The binder covers a surface of an IS200/IS605 family transposase where an exposed beta strand is flanked by loops and helices. The strand offers backbone hydrogen bonds, and both hydrophobic and charged side chains lie around it.

The target, from bacteria: MPKTLNQVWVHAVWSTKDRLPLLKRYFRGELNIYIKENSLEWGIQVDVVNGMQDHLHVLFKLPTTVSVADAIKQMKGASSRWVNENYYPTGKFEWQQGYGVFSVGRNEINRVRNYIYNQEYHHQNRSFQDEIKQFDIRRM

The starting design, a 91-residue minibinder: DADELGDKAEDAAGREADKMLERAIRVAEENGKEYKLFFLFFFDTKTGKPNVKLKYKSSGSKELIKLMAELAKKTEKKIKRLLRRLKRKSQ

Predicted complex (target, then binder):
């Protein structure tokens, strides 16, 4: 293995401002595609994006030239602009400041991908706050 | 305003978390060990209070695990100090 930093797999999560349910189902798929395609222009290989009305999960492979903070800032900035331009012309859509980040080992990629892909199933009776409690490393 | 403070806080916290992540990856690769890093930052715009957690876990010797856990705790404390300073400057 070279001594230089290898690419990292990252699972990121963030919510809408005040958890307002502004990510409507009828455009959520379009938003997910936009994030994936726009991030690629920045050299960020997004594997899967999915979420619910008030939050979003992203699994991505980080190139050595981009930090996690910069990647998330770019995704949040570009996607909030896209949502406002296409669905909230008054500019009322915002992401909540903050995010969660988990490193993803190579042997965990498929499990995390499937978890993100199946978000509607996982949130039938569970809120974003419940999900964050599950991810609290203190319980690991 | 509170939104601008929150954005600056996210950037500052993220930069410090990135440093810990880069260190954790390098240590794990050099020791042939798997690792988990968890970073959580949320900013309550109503109170101006951050919620920051940074945790590291790996396979390895007890000494390595303890050292990296101490580094993660020190990094979390540094983030909290930086965020308090940003709040003071915004007032």
């Amino acid at each position: 293995m070279p001594k230089t930093l290898n690419q990292v797999w990252v699972h990121a999560v963030w919510s809408t401002k005040d958890r307002l349910p502004l990510l409507k189902r009828y455009f959520r798929g379009e938003l997910n595609i936009y994030i994936k395609e726009n991030s690629l222009e920045w050299g960020i290989q997004v594997d899967v994006v999915n979420g619910m009305q008030d939050h979003l999960h992203v699994l991505f492979k980080l190139p050595t030239t981009v930090s996690v903070a910069d990647a998330i800032k770019q995704m949040k900035g570009a996607s909030s602009r896209w949502v406002n331009e296409n669905y909230y012309p008054t500019g009322k859509f915002e992401w909540q400041q903050g995010y969660g980040v988990f490193s993803v080992g190579r042997n965990e990629i498929n499990r995390v991908r499937n978890y993100i892909y199946n978000q509607e199933y996982h949130h039938q009776n569970r809120s974003f706050q419940d999900e964050i409690k599950q991810f609290d490393i203190r319980r690991m | 305003d509170a939104d601008e403070l929150g954005d600056k806080a996210e950037d500052a916290a993220g930069r410090e978390a990135d440093k810990m992540l880069e260190r954790a990856i390098r240590v794990a690769e050099e020791n042939g060990k798997e690792y988990k890093l968890f970073f959580l930052f949320f900013f309550d715009t109503k109170t101006g209070k951050p919620n920051v957690k940074l945790k590291y876990k790996s396979s390895g010797s007890k000494e390595l695990i303890k050292l990296m856990a101490e580094l993660a705790k020190k990094t979390e404390k540094k983030i909290k100090r930086l965020l308090r300073r940003l709040k003071r400057k915004s007032q």

All structures and outcomes here come from computation, not experiment. Each trial mutates the best design so far, called the parent.

## Trial 1: E10N and F39W

Is predicted binding lost with E10N and F39W?

Result: Yes, it declines sharply, and the variant cannot be placed reliably on the target. In the parent, E10 on the first helix forms a salt bridge with target K76 and a hydrogen bond to the backbone of target G98. Binder F39, on the first strand, rests against target Y99. Asparagine lacks glutamate's charge and reach, while tryptophan may be too bulky, so either could be responsible.

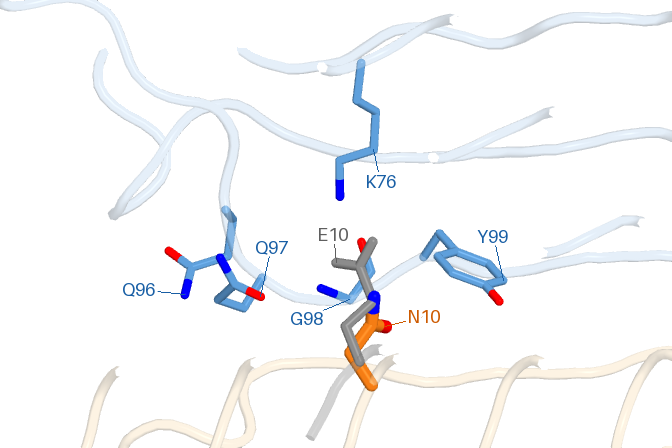
E10N near target K76, G98 and Y99, with the old side chain gray, the new one orange and target residues blue. Throughout, dashed lines are the polar contacts of just the one model drawn; the text counts only contacts that most of the models share.

## Trial 2: G6Q and F38I

Do G6Q and F38I make a stronger predicted binder than the parent, or a weaker one?

Result: A much weaker one, with no dependable bound structure. Binder F38 lies against target F102, F135 and D136, a patch that smaller, branched isoleucine may fill poorly. Glutamine also adds bulk where the binder's helical G6 grazes target Q97.

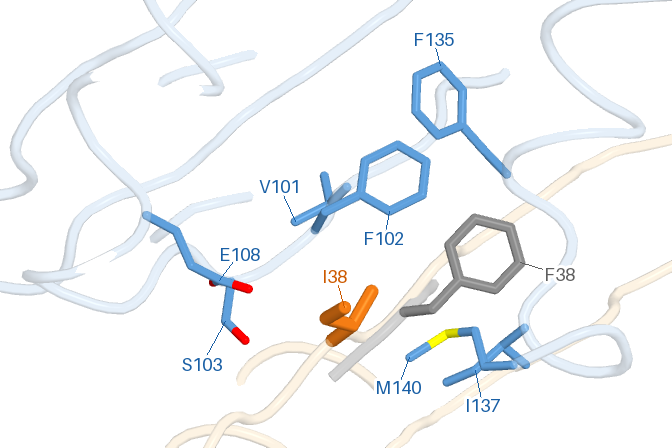
F38I, overlaid on the parent's pose, near target F102 and F135.

## Trial 3: E29D and F42D

Should E29D with F42D be considered a gain-of-binding variant?

Result: No, it is predicted to lose binding. Shortening the binder's helical E29 trades a hydrogen bond to target N6 for contact with target P2. On the binder's strand, D42 gives up the ring's packing against target G98, Y99 and F128. A salt bridge between binder D11 and target K73 also disappears.

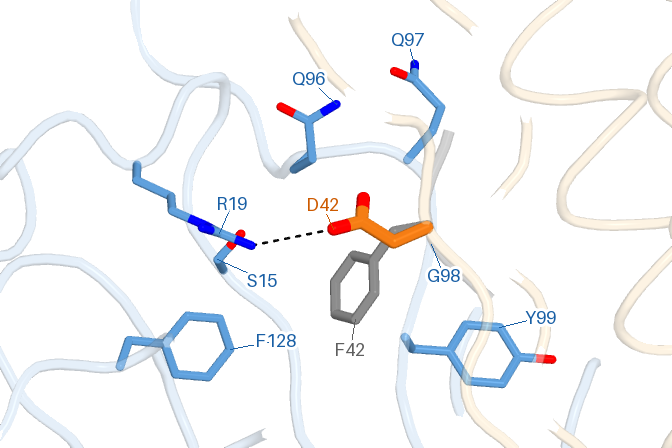
F42D near target R19, G98, Y99 and F128.

## Trial 4: D18N and L37E

Do D18N and L37E sacrifice predicted binding strength?

Result: Yes, a great deal, and the bound arrangement becomes uncertain. Binder D18 hydrogen-bonds to target S67 and the backbone of V68 and A69, at the start of a helix, where negative charge is generally welcome. Asparagine removes that charge. L37E adds one where the binder's strand pairs with target S103, and burying it could be costly.

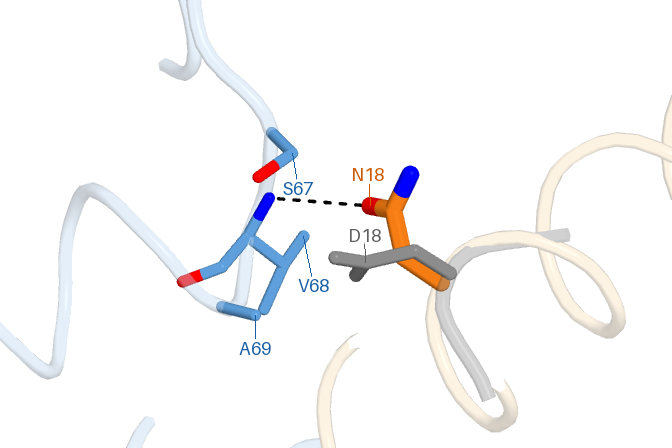
D18N beside target S67, V68 and A69.

## Trial 5: G14A and K89R

Is binding expected to fall with G14A and K89R?

Result: Yes, steeply, leaving no trustworthy model of the complex. Binder G14, in the first helix, lightly touches target A69 and Y99, whereas binder K89, in the second, has no lasting target contact. Even a methyl group may crowd position 14, though this pair does not isolate it.

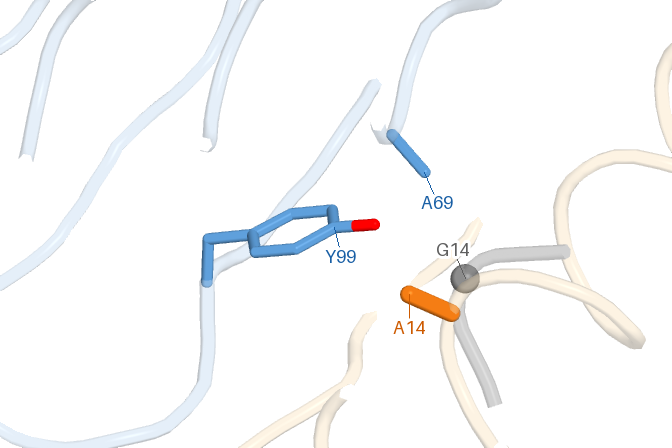
G14A beside target A69 and Y99.

## Trial 6: A9M and F42D

Which better describes the variant with A9M and F42D: a stronger binder than the parent, or a weaker one?

Result: A far stronger one in the prediction, and it becomes the parent. The contacts do not explain why. Neither new residue steadily touches the target, and binder F43 merely exchanges a backbone hydrogen bond to target Q96 for packing against target Q97. Since F42D also appears in the weaker variant of trial 3, its companion mutation seems to matter, but neither change is tested alone.

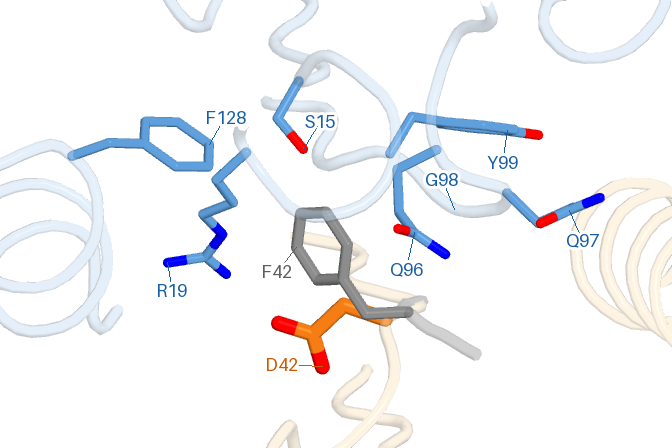
F42D with target R19, Q96, Q97 and F128.

## Trial 7: E34L and L37S

Do E34L and L37S amount to a gain of binding?

Result: No, predicted binding drops greatly. Binder S37 lacks the backbone hydrogen bonds that L37 makes with target S103, and binder Y35 loses its packing there too. Serine has the same backbone atoms, so leucine's side chain may help hold the strand in position. E34L, in a binder loop, removes only a glancing contact with target N107.

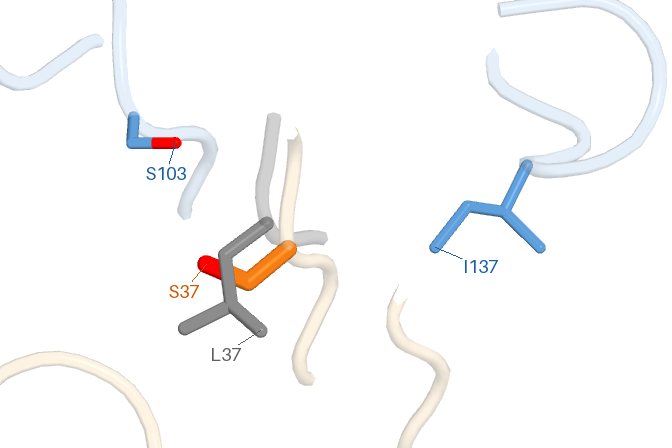
L37S near target S103 and I137.

## Trial 8: D7Q and F38W

Is binding strength sacrificed with D7Q and F38W?

Result: Yes, the computed loss is large. The binder's first helix loses hydrogen bonds to target Q97 from both D7 and D3. Binder W38 still lies against target F102 and F135 and also reaches D136. The lost bonds may account for the decline, or the larger ring may fit poorly despite keeping its neighbours.

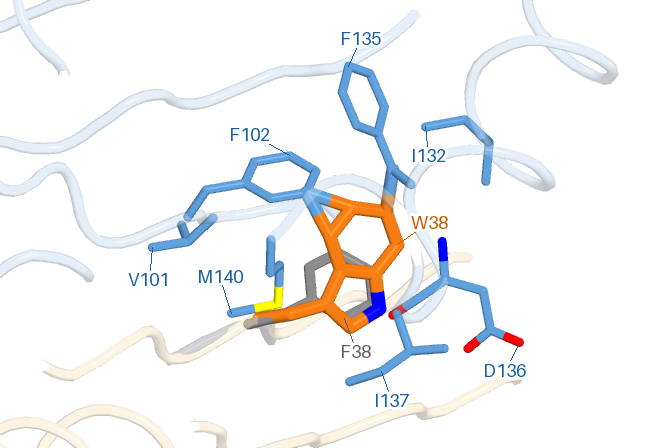
F38W among target F102, F135 and D136.

## Trial 9: K33I and N51I

Is binding lost with K33I and N51I?

Result: No, predicted binding is gained, and both mutations join the parent. Neither position, one in a binder loop and one on its second strand, steadily contacts the target before or after. Elsewhere, binder D42 gains a salt bridge with target R19, and binder E29 a hydrogen bond to target N6, while some packing is lost. The effect seems indirect, perhaps because isoleucine favors strand structure and steadies the sheet.

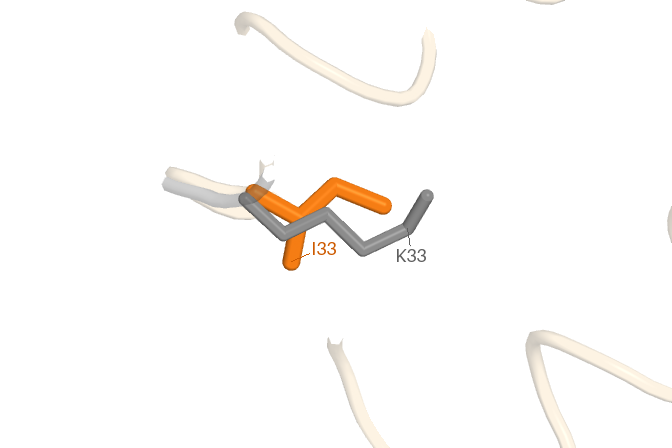
K33I, with no target residue near enough to draw.

## Trial 10: D7L and R15V

Is the variant with D7L and R15V a stronger or a weaker binder than the parent?

Result: Neither; it is predicted to bind about equally, so the parent stays. Binder L7 packs against target Q97 in place of a hydrogen bond, and R15V removes a faint contact with target A69. Binder D3 also loses its bond to target Q97, while binder K36 and K57 gain contacts with target M140 and I137, respectively. The bonds to Q97 thus look replaceable, which casts some suspicion on F38W in trial 8.

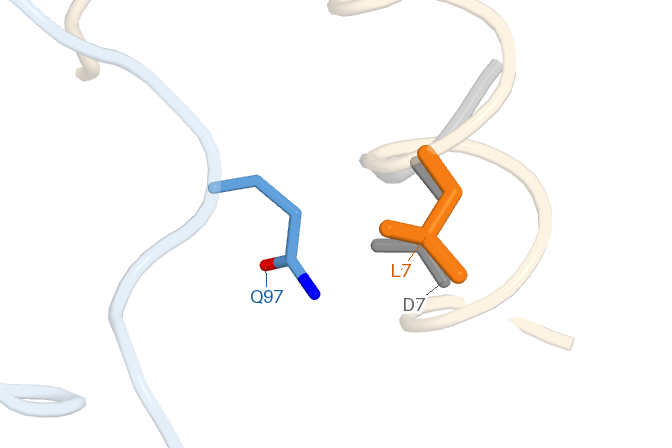
D7L beside target Q97.

## Trial 11: L21Q and Y56V

Should L21Q with Y56V count as a gain-of-binding variant?

Result: No, modelled binding is about neutral, and the pair is not kept. Binder position 21 only brushes the target near V68 with either side chain, and position 56 makes no persistent contact. Binder I25, E29 and Y35 lose contacts at little apparent cost.

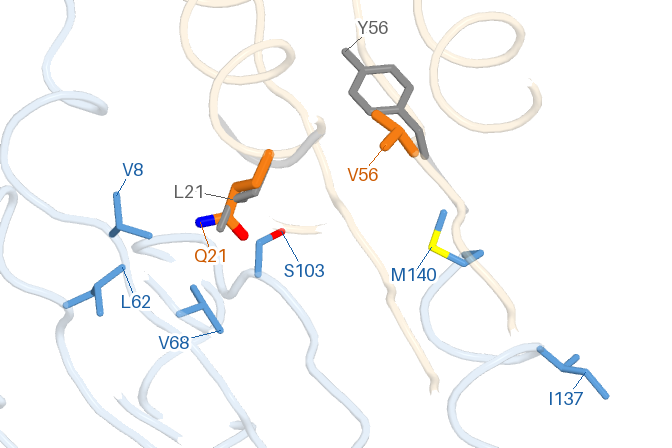
L21Q and Y56V with target V8, L62, V68 and I137.

## Trial 12: F38L and F39S

Do F38L and F39S give up binding strength?

Result: Yes, predicted strength falls heavily, and no reliable complex emerges. The binder's strand loses the rings that meet target F102, F135 and Y99. Leucine stays hydrophobic but lacks a flat face, and serine is small and polar, so together they probably leave this aromatic surface poorly covered.

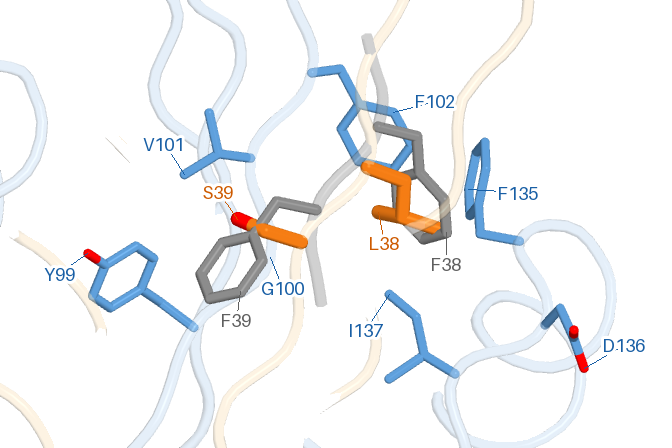
F38L and F39S near target Y99, F102 and F135.

## Trial 13: K36L and L40I

Does predicted binding decline with K36L and L40I?

Result: Yes, severely, and the binder's placement is unresolved. Leucine cannot replace the salt bridge from binder K36 to target E108. L40I looks conservative, but it moves a branch next to the backbone where the binder meets target I132. Lost charge, altered shape or both could matter.

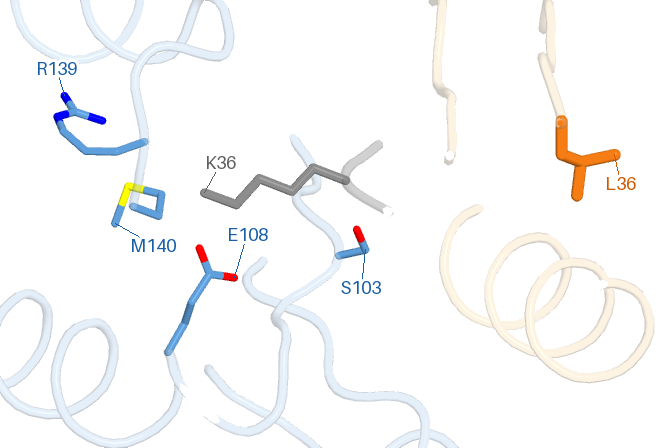
K36L, overlaid on the parent's pose, near target E108 and M140.

## Trial 14: G14D and F39N

Would G14D and F39N give a stronger binder or a weaker one?

Result: A far weaker one is predicted, without a convincing bound structure. Aspartate brings bulk and charge close to target A69 and Y99, while asparagine removes the binder ring that meets Y99. Both replacements of binder G14 accompany large losses, which suggests a tight space, although each comes with another mutation.

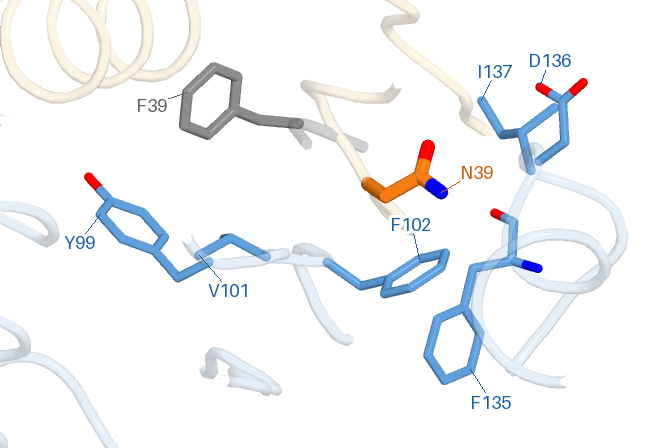
F39N, overlaid on the parent's pose, near target Y99 and V101.

## Trial 15: I25H and K55D

Is I25H with K55D a gain-of-binding variant?

Result: No, computed binding is roughly unchanged, and the parent remains. On the binder's helix, H25 touches target V8 as isoleucine does. On its second strand, D55 trades lysine's slight contact with target D136 for packing against target I137. Binder E29 loses its bond to target N6, as in trials 10 and 11, so that bond appears dispensable.

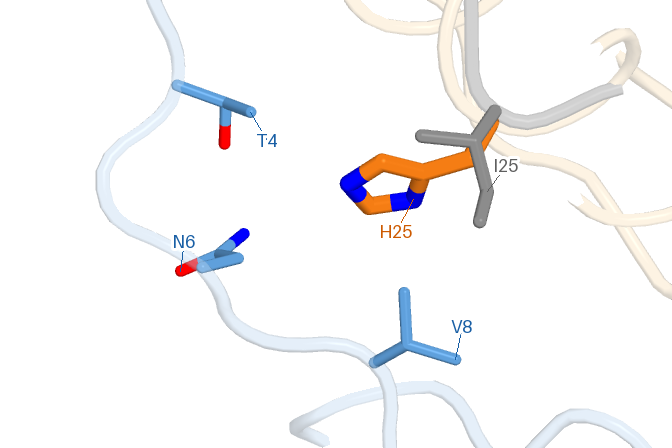
I25H near target T4, N6 and V8.

## Trial 16: E29W and F39V

Do E29W and F39V cost binding strength?

Result: Yes, predicted strength is reduced. Binder V39 keeps the backbone pairing with target V101 but no longer packs against target Y99. Binder W29 contacts target P2 instead of N6. Valine suits a strand, which may explain why this variant fares less badly than those with tryptophan, serine or asparagine at 39, though their companion mutations differ.

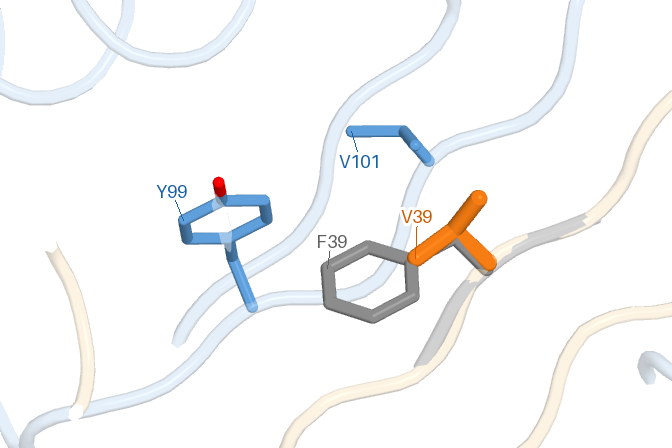
F39V beside target Y99 and V101.

## What the target wants

The best design is that of trial 9. It carries A9M, K33I, F42D and N51I, and is predicted to bind far better than the start.

Its sequence: DADELGDKMEDAAGREADKMLERAIRVAEENGIEYKLFFLFDFDTKTGKPIVKLKYKSSGSKELIKLMAELAKKTEKKIKRLLRRLKRKSQ

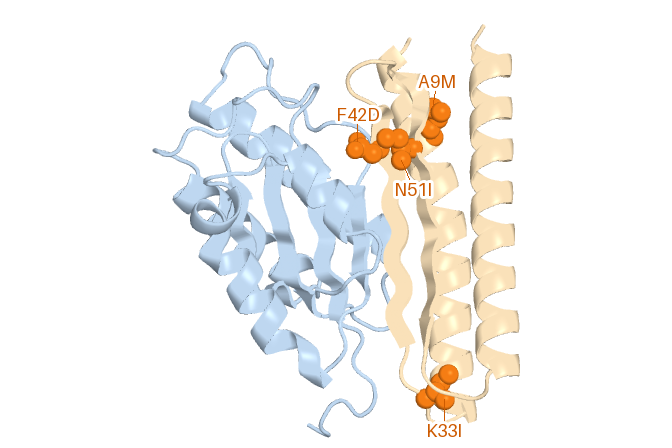
The final complex, with the target pale blue, the binder pale orange and side chains that differ from the start as orange spheres.

The predictions favor a binder strand whose L37, F39 and F41 pair backbones with target S103, V101 and Y99. Because mutations come in pairs, side-chain preferences are inferences. They point to phenylalanine at binder positions 38 and 39 against the target's aromatic residues, leucine at 37 and 40, and lysine at 36 opposite target E108. Binder position 42 needs no ring, and aspartate there can pair with target R19.

On the binder's first helix, the predictions favor glycine at 14, E10 facing target K76, and D18 facing target S67 and A69. Binder positions 15, 21 and 25 appear more tolerant, and positions without direct contact are worth varying, since both improvements include them. The changes to avoid are adding bulk at 14, neutralizing 10, 18 or 36, placing polar side chains at 37, and resizing the rings at 38 and 39.